Side-chain changes in an antibody Fv against a winged helix-turn-helix regulator

The target was a winged helix-turn-helix transcriptional regulator from Actinomycetota.

Target sequence: MPSKTNDTSVQPAESHHEDTIRARPDELYELHARICKAIADPKRLCILNELRDGPRSVGEIASALGFSQPNTSQHLAILRSRGILTSSRSGPTIYYALRTTKVIEAVDLLREFMAEVLGGGDNLDAGVLEARAGR

Starting Fv, with heavy (HC) and light (LC) chains each numbered sequentially: VH: QVQLVQSGAEVKKPGSSVKVSCKASGYTFAFYHISWVRQAPGQGLEYLGYIWPRVDNTNYNDKFKGRVTITADKSTSTAYMELSSLRSEDTAVYYCARRDIKAEDRSLDVWGQGTMVTVSS VL: DVVMTQSPLSLPVTLGQPASISCRSSQSLLDLAGDTRLYWFQQRPGQSPRRLIYKVSNRASGVPDRFSGSGSGTDFTLKISRVEAEDVGVYYCMQSLQRPLTFGQGTKLEIK

In silico complex, binder last:
Amino acid sequence: MPSKTNDTSVQPAESHHEDTIRARPDELYELHARICKAIADPKRLCILNELRDGPRSVGEIASALGFSQPNTSQHLAILRSRGILTSSRSGPTIYYALRTTKVIEAVDLLREFMAEVLGGGDNLDAGVLEARAGR
Amino acid sequence: QVQLVQSGAEVKKPGSSVKVSCKASGYTFAFYHISWVRQAPGQGLEYLGYIWPRVDNTNYNDKFKGRVTITADKSTSTAYMELSSLRSEDTAVYYCARRDIKAEDRSLDVWGQGTMVTVSS
Amino acid sequence: DVVMTQSPLSLPVTLGQPASISCRSSQSLLDLAGDTRLYWFQQRPGQSPRRLIYKVSNRASGVPDRFSGSGSGTDFTLKISRVEAEDVGVYYCMQSLQRPLTFGQGTKLEIK
């Protein structure tokens, strides 16, 4: 086993000087938090769900979800700026797509976790459980 | 009437490529996905990928990444699936199927008749 | 990939009797809009698959009302209330929650 082990622990020692030296761990957490914040919005989650099956234009997403086009466009811009979506052009129309399915897969796992917690008998929202059960 | 009509059966040697066509009629071709699904003899259905002709957007099952290419020609309303580096386990019936991703059902609602591809020495 | 598991794989049934086919997914198929992305297809001998049921329980156009679907989460069932000779074939469940689309192994329905 040839490698020399460097301990690049993200344990912040202290103070602002070490923030500069150890900025990489803070940068990674900050990048991760920005991704999570992009998906922590009910409308953006609806938009991601519409994109499971392939690209959509702003108008198509807005029509499917009952959102205004300006509001939809703002949310799409946020998702694209975080690298979650890509865009492409066909004539005058811009289409948005999931860059990969990783984000929606993660969201789906979070839904499974929530179902396990709520299905365990402590219901924070009985309406959610009833809708999930198809009743 | 919506129809998908596929090219005829093919016999191929290992290591070669096959290109199956799927001609659509009875609807606006560019507005729907064309998906490709195969079925080995006596086996179940296996998804290969899709194309949306309106923007030439494709997505492939990672199992076939690097070997499958899906294309479309809007002027002839025809989709194509090409599978390269054929092996004997690629022997199957290959189907194209339309998908309306804007409809509520979003299912594979119209299927082609299938194209038998046989890979043998 | 989401794994879809059907049972039974072979289902001999007497004409006029009910049939029931189970499909289990390796994860919940519930999407963020509250839709469960589970579908059923029928493949008669020598034919292409055809759409039967979409989103668990909705019959596609032209499908007889003797076909019904039910289930939630990871467990789903296709039922035929009274099997007819034309129902012979292989039945597949499919999920569209995550790419790639995946199918169950199929259930071959035969008349005894």
């Amino acid at each position: 086993m040839p490698s020399k082990t460097n301990d690049t622990s993200v344990q912040p020692a202290e103070s602002h000087h070490e923030d500069t030296i150890r900025a990489r761990p803070d940068e990674l957490y900050e990048l991760h938090a920005r991704i999570c914040k992009a998906i922590a919005d009910p409308k953006r989650l609806c938009i991601l769900n519409e994109l499971r099956d392939g690209p959509r234009s702003v108008g198509e997403i807005a029509s499917a979800l009952g959102f205004s086009q300006p509001n939809t466009s703002q949310h799409l811009a946020i998702l694209r700026s975080r690298g979650i979506l890509t865009s492409s052009r066909s004539g005058p129309t811009i289409y948005y797509a999931l860059r990969t399915t990783k984000v929606i897969e993660a969201v789906d796992l979070l839904r499974e976790f929530m179902a396990e917690v709520l299905g365990g008998g402590d219901n924070l929202d009985a309406g959610v459980l009833e809708a999930r059960a198809g009743r | 009437q919506v129809q998908l009509v596929q090219s005829g059966a093919e016999v191929k040697k290992p290591g070669s490529s096959v290109k199956v066509s799927c001609k659509a009629s009875g609807y606006t071709f560019a507005f729907y996905h064309i998906s490709w699904v195969r079925q080995a003899p006596g086996q179940g259905l296996e998804y290969l990928g899709y194309i949306w002709p309106r923007v030439d957007n494709t997505n492939y099952n990672d199992k076939f990444k690097g070997r499958v290419t899906i294309t479309a020609d809007k002027s002839t309303s025809t989709a194509y699936m090409e599978l390269s580096s054929l092996r004997s386990e690629d022997t199957a019936v290959y189907y194209c199927a339309r998908r309306d991703i804007k409809a509520e059902d979003r299912s594979l609602d119209v299927w082609g008749q299938g194209t038998m591809v046989t890979v043998s020495s | 990939d989401v794994v879809m598991t059907q049972s039974p794989l072979s289902l001999p049934v007497t004409l006029g009797q009910p049939a029931s086919i189970s499909c289990r997914s390796s994860q919940s198929l519930l999407d963020l809009a509250g839709d469960t992305r589970l579908y059923w297809f029928q493949q008669r001998p020598g034919q292409s698959p055809r759409r039967l049921i979409y989103k668990v329980s909705n019959r596609a156009s032209g499908v007889p009302d003797r076909f019904s679907g039910s289930g939630s989460g990871t467990d789903f069932t296709l039922k035929i209330s009274r099997v007819e000779a034309e129902d012979v074939g292989v039945y597949y469940c499919m999920q569209s929650l995550q790419r790639p689309l995946t199918f169950g192994q199929g259930t071959k329905l035969e008349i005894k």

All structures and binding outcomes described here were computed rather than measured.

The first trial combined HC H33Q + HC N57F + LC R99F. HC His33 had grazed target Asp53 and Gly54, HC Asn57 had rested on target Pro55, and LC Arg99 had contacted target Thr101 and hydrogen-bonded to the backbone of target Arg52. Bearing these changes, the binder was predicted to bind far more strongly, and it became the baseline. HC Gln33 hydrogen-bonded to the target's Asp53 backbone, HC Phe57 covered target Pro55 and Ala97, and LC Phe99 only brushed the target. The new bond and wider nonpolar contact may have outweighed backbone hydrogen bonds lost elsewhere, but no change could be credited alone.

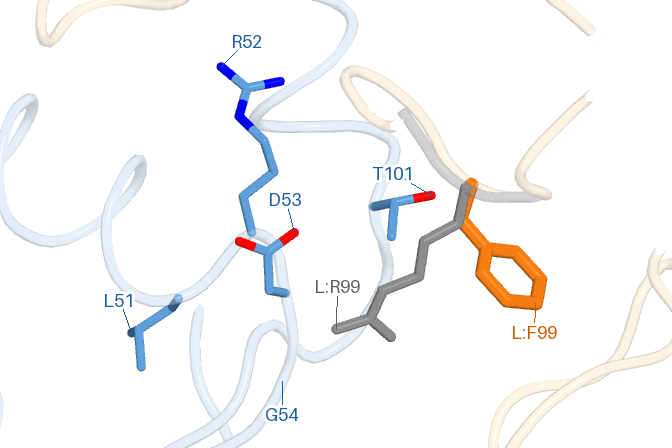
LC R99F, with the old side chain gray, the new one orange, and target residues including Arg52 and Thr101 blue. Dashes in these pictures mark polar contacts in a single prediction; the discussion ignores those that don't recur across predictions.

The second trial made HC K102Y + LC D31T + LC R37D. HC Lys102 and LC Arg37 had formed salt bridges with target Glu60 and Asp53, respectively, while LC Asp31 had touched target Asn49. In this variant, the predicted interaction was greatly weakened. No reliable complex emerged, though removing positive partners for the target's acids was a plausible cause.

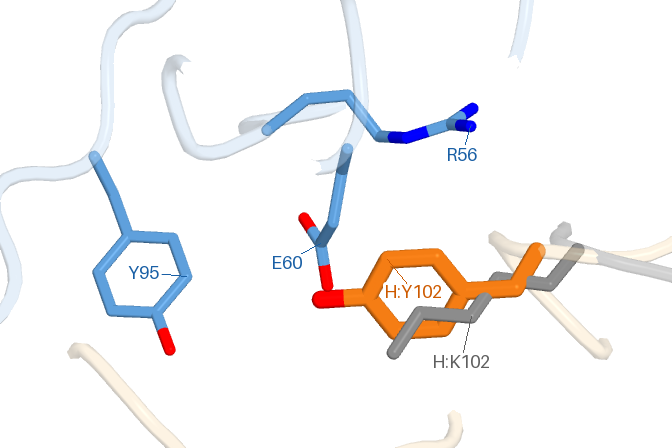
HC K102Y laid onto the baseline pose, with target Arg56, Glu60 and Tyr95.

The third trial changed only LC L32V. The leucine had nestled among target Leu45, Asn49, Val107 and Arg111. Computationally, the variant bound much less favorably than the baseline. Valine kept only the Asn49 contact, and a new hydrogen bond from LC Asp31 to that target residue did not compensate. The shorter side chain probably could not fill this partly hydrophobic site on the target's helices.

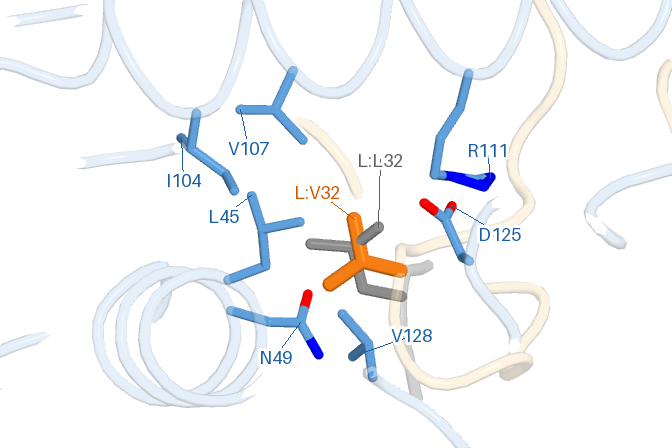
LC L32V among target Leu45, Asn49, Val107 and Arg111.

The fourth trial paired HC R54E + LC L32Y, replacing the same leucine and an arginine that had hydrogen-bonded to target Ser90 and Tyr95. The prediction marked this as a far worse binder, with no dependable pose. Glutamate may have lacked arginine's reach and hydrogen-bond donors, or tyrosine may have crowded the leucine's site.

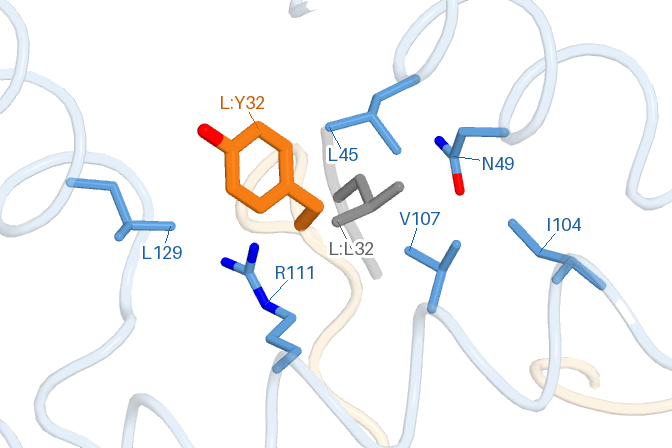
LC L32Y laid onto the baseline pose, with target Leu45, Asn49, Val107 and Arg111.

The fifth trial made HC R54E + HC K102F + LC Q98K. Besides HC Arg54's hydrogen bonds and HC Lys102's salt bridge, it involved LC Gln98, which had lain against target Glu105 and hydrogen-bonded to target Asp108. Modelled binding was much looser. The binder could not be placed with confidence, perhaps because several polar pairings were disturbed at once.

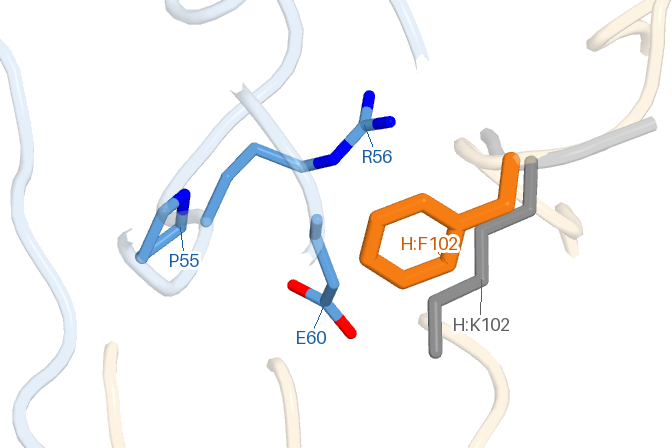
HC K102F laid onto the baseline pose, with target Pro55, Arg56 and Glu60.

The sixth trial tested HC V55I + LC L97D. HC Val55 had contacted target Ser88 and Tyr95. LC Leu97 had lain against target Arg52 and Asp108, its backbone hydrogen-bonding to the former. By the model's reckoning, the variant was a far weaker binder than the baseline. The pose shifted, HC Ile55 traded target Ser88 for Pro55, and LC Gln98 left target Glu105. LC Asp97 gained a salt bridge to target Arg52 but sat near the like charge of target Asp108, so repulsion may have outweighed the attraction.

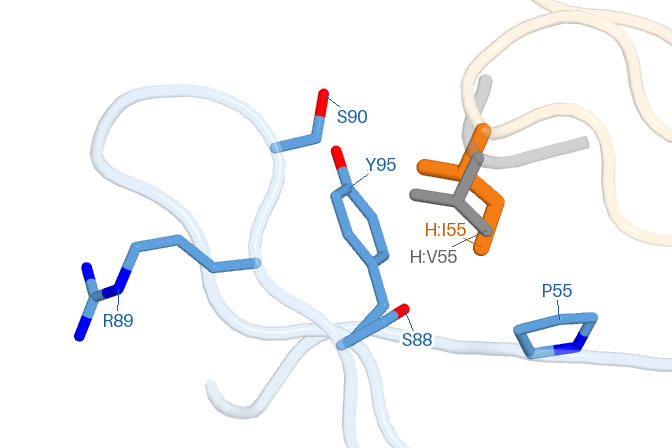
HC V55I beside target Pro55, Ser88 and Tyr95.

The seventh trial made LC L32F + LC A33G + LC F99R. LC Leu32 had occupied its helical site, LC Ala33 had grazed target Asn49, and LC Phe99 had lightly touched target Thr101 and Glu105. With these changes, the binder was predicted to bind far less strongly. No trustworthy pose explained why, although an aromatic ring at LC position 32 may again have fitted poorly.

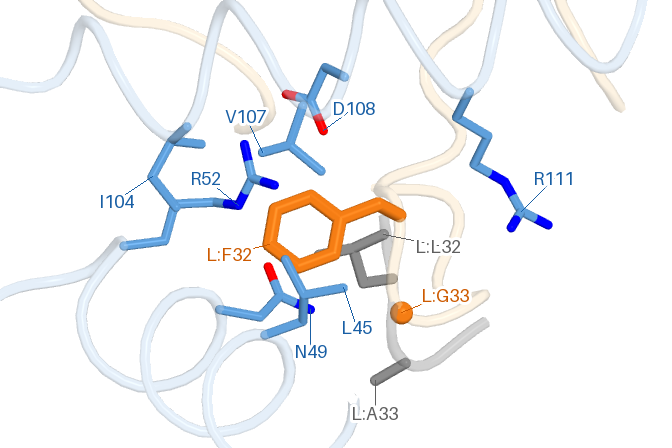
LC L32F + LC A33G, with target Leu45, Asn49, Val107 and Arg111.

The eighth trial paired HC Y50L + HC F57M. The tyrosine had skimmed target Asp53 and Gly54, and the phenylalanine had covered target Pro55 and Ala97. In this variant, the computed interaction was weakened. HC Leu50 made no lasting contact, HC Met57 kept the ring's partners, and HC Val55 reached target Pro55. Losing the tyrosine's light contact, or exchanging a rigid ring for a flexible chain, could have been responsible.

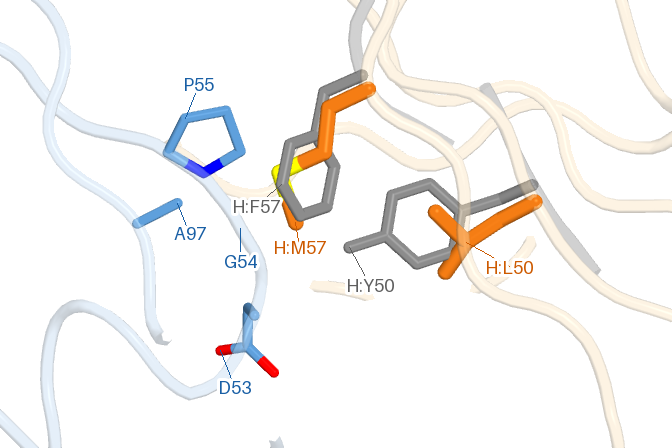
HC Y50L + HC F57M near target Asp53, Gly54, Pro55 and Ala97.

The ninth trial made LC S96F + LC Q98Y + LC F99W. LC Ser96 had just reached target Arg52 and Asp53, LC Gln98 had engaged target Glu105 and Asp108, and LC Phe99 had made only glancing contact. Computationally, this variant bound much less favorably than the baseline. It found no convincing pose, possibly because the enlarged side chains overcrowded one loop.

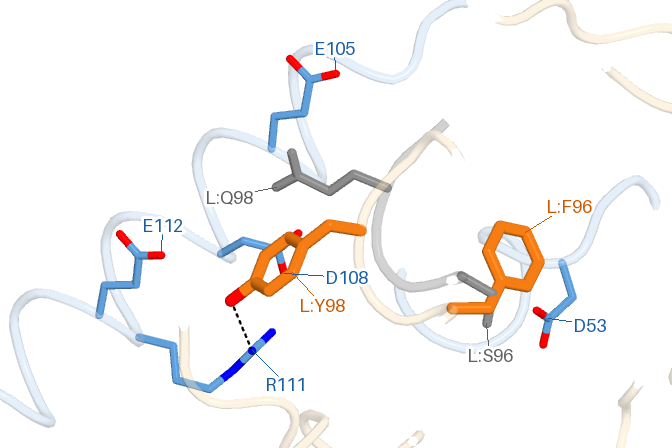
LC S96F + LC Q98Y, with target Asp53, Glu105 and Asp108.

The tenth trial made HC F31D, at a residue with no steady target contact. The prediction marked it as a better binder, and it became the baseline. The aspartate made no steady contact either, and HC Arg54 lost its hydrogen bond to target Tyr95, so the contacts did not explain the gain.

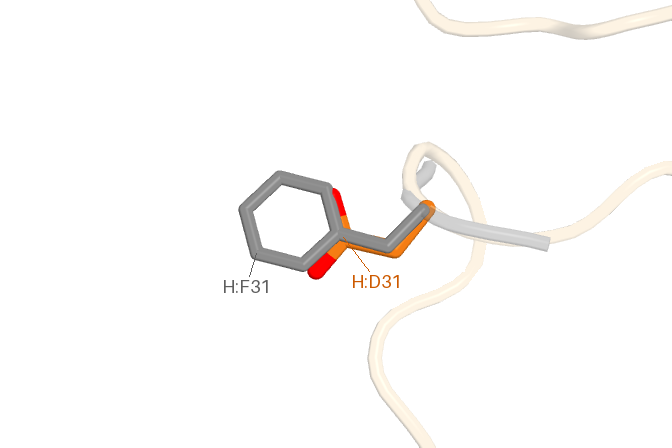
HC F31D, with no target residue near enough to draw.

The eleventh trial made LC R37L. The arginine had formed a salt bridge with target Asp53 while lying near the like charge of target Arg52. Predicted binding was much looser. Leucine had no stable contact and the binder shifted, with HC Trp52 and HC Arg54 leaving target Tyr95 as new HC contacts formed along the target's Asp53 loop. The salt bridge apparently mattered more than the nearby repulsion and may have held the binder's orientation.

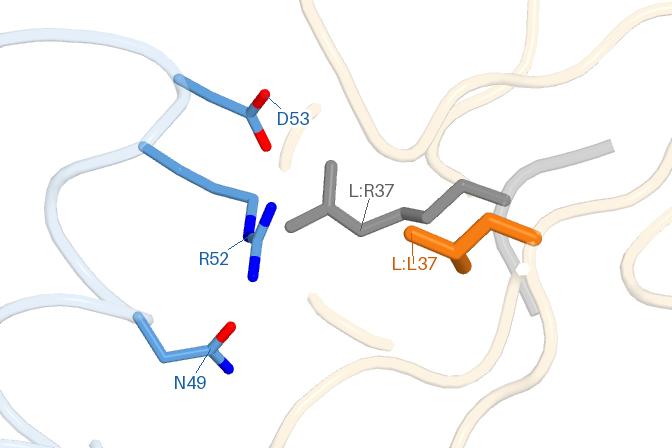
LC R37L beside target Asn49, Arg52 and Asp53.

The twelfth trial paired HC W52F + LC L97F. The tryptophan had rested on target Pro55 and Tyr95, and the leucine on target Arg52 and Asp108. By the model's reckoning, this was a stronger binder, and both changes entered the baseline. Each phenylalanine kept its predecessor's partners. HC Ile101 and HC Lys102 gained packing against target Arg56 and Glu60, respectively, while LC contacts with target Val107 and Glu112 were lost. A subtly better fit was possible, but the contributions could not be separated.

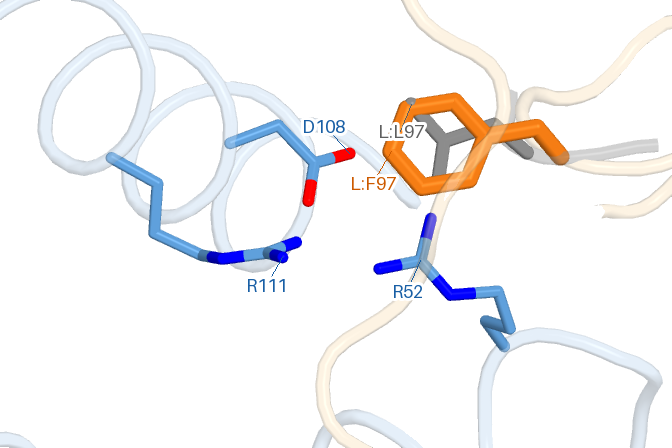
LC L97F with target Arg52, Asp108 and Arg111.

The thirteenth trial made HC F57R + LC D31F + LC D35Y. HC Phe57 had covered target Pro55 and Ala97, LC Asp31 had touched target Asn49 and bonded through its backbone to target Arg111, and LC Asp35 had lacked a steady partner. Bearing these changes, the binder was predicted to bind far less strongly. Its placement was uncertain, though a charge on the nonpolar patch or a ring at LC position 31 could have interfered.

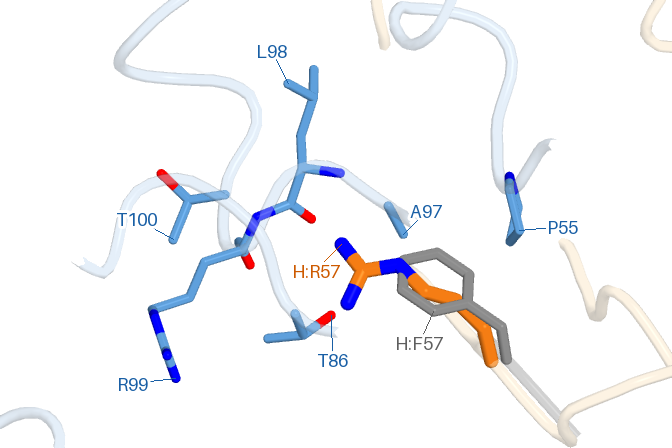
HC F57R laid onto the baseline pose, with target Pro55, Thr86 and Ala97.

The fourteenth trial paired HC R54Y + LC D31Y. The arginine had leaned on target Ser90 and Tyr95, and the aspartate had engaged target Asn49 and Arg111. In this variant, the modelled interaction was greatly weakened, and no reliable pose emerged. Either tyrosine may have been hard to accommodate, but neither position had been changed alone.

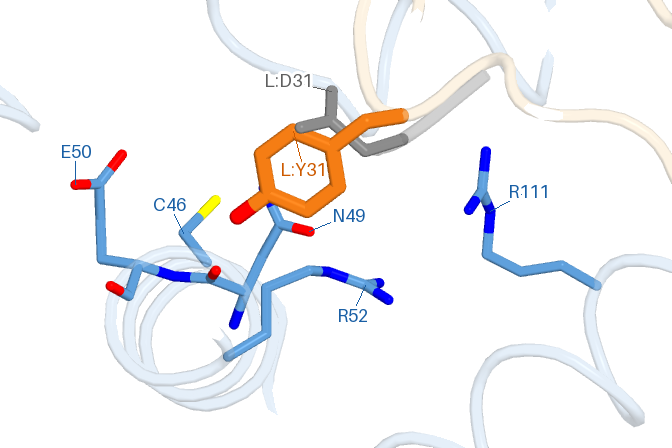
LC D31Y laid onto the baseline pose, with target Asn49, Glu50 and Arg111.

The best design overall carried HC F31D + HC H33Q + HC W52F + HC N57F + LC L97F + LC R99F. It had a confidently modelled interface and was predicted to bind far better than the start.

Final sequence: VH: QVQLVQSGAEVKKPGSSVKVSCKASGYTFADYQISWVRQAPGQGLEYLGYIFPRVDFTNYNDKFKGRVTITADKSTSTAYMELSSLRSEDTAVYYCARRDIKAEDRSLDVWGQGTMVTVSS VL: DVVMTQSPLSLPVTLGQPASISCRSSQSLLDLAGDTRLYWFQQRPGQSPRRLIYKVSNRASGVPDRFSGSGSGTDFTLKISRVEAEDVGVYYCMQSFQFPLTFGQGTKLEIK

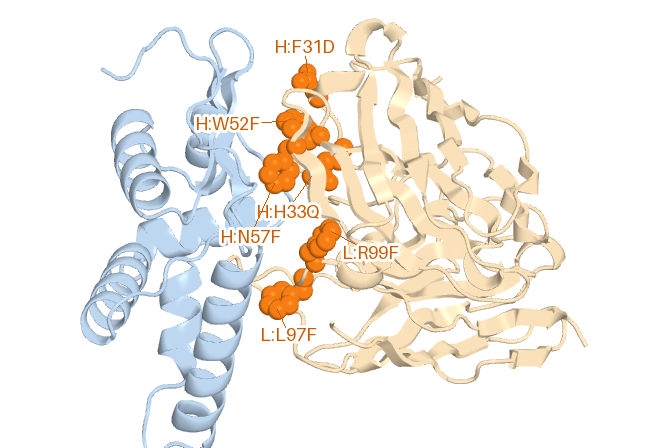
The final complex, with the target pale blue, the binder pale orange, and side chains differing from the start as orange spheres.

The predictions favored a binder that surrounded target Asp53 with positive charge, from LC Arg37, HC Arg99 and HC Arg106, while HC Gln33 bonded to its backbone. They also favored leucine at LC position 32, reaching target Leu45 and Arg111. Among contacting residues, LC Arg37 and LC Leu32 had the clearest support because each was changed alone. Aspartate at HC position 31 helped without an evident contact.

Combined changes pointed less firmly to phenylalanines at HC positions 52 and 57 around target Pro55, and at LC position 97 against target Arg52 and Asp108. They likewise supported keeping HC Arg54 and HC Val55 on the target's strands, along with the polar HC Lys102, LC Asp31 and LC Gln98. The predictions disfavored shortening LC Leu32 or making LC Arg37 nonpolar and, more tentatively, placing rings at LC positions 31 and 32 or an acid beside target Asp53 or Asp108.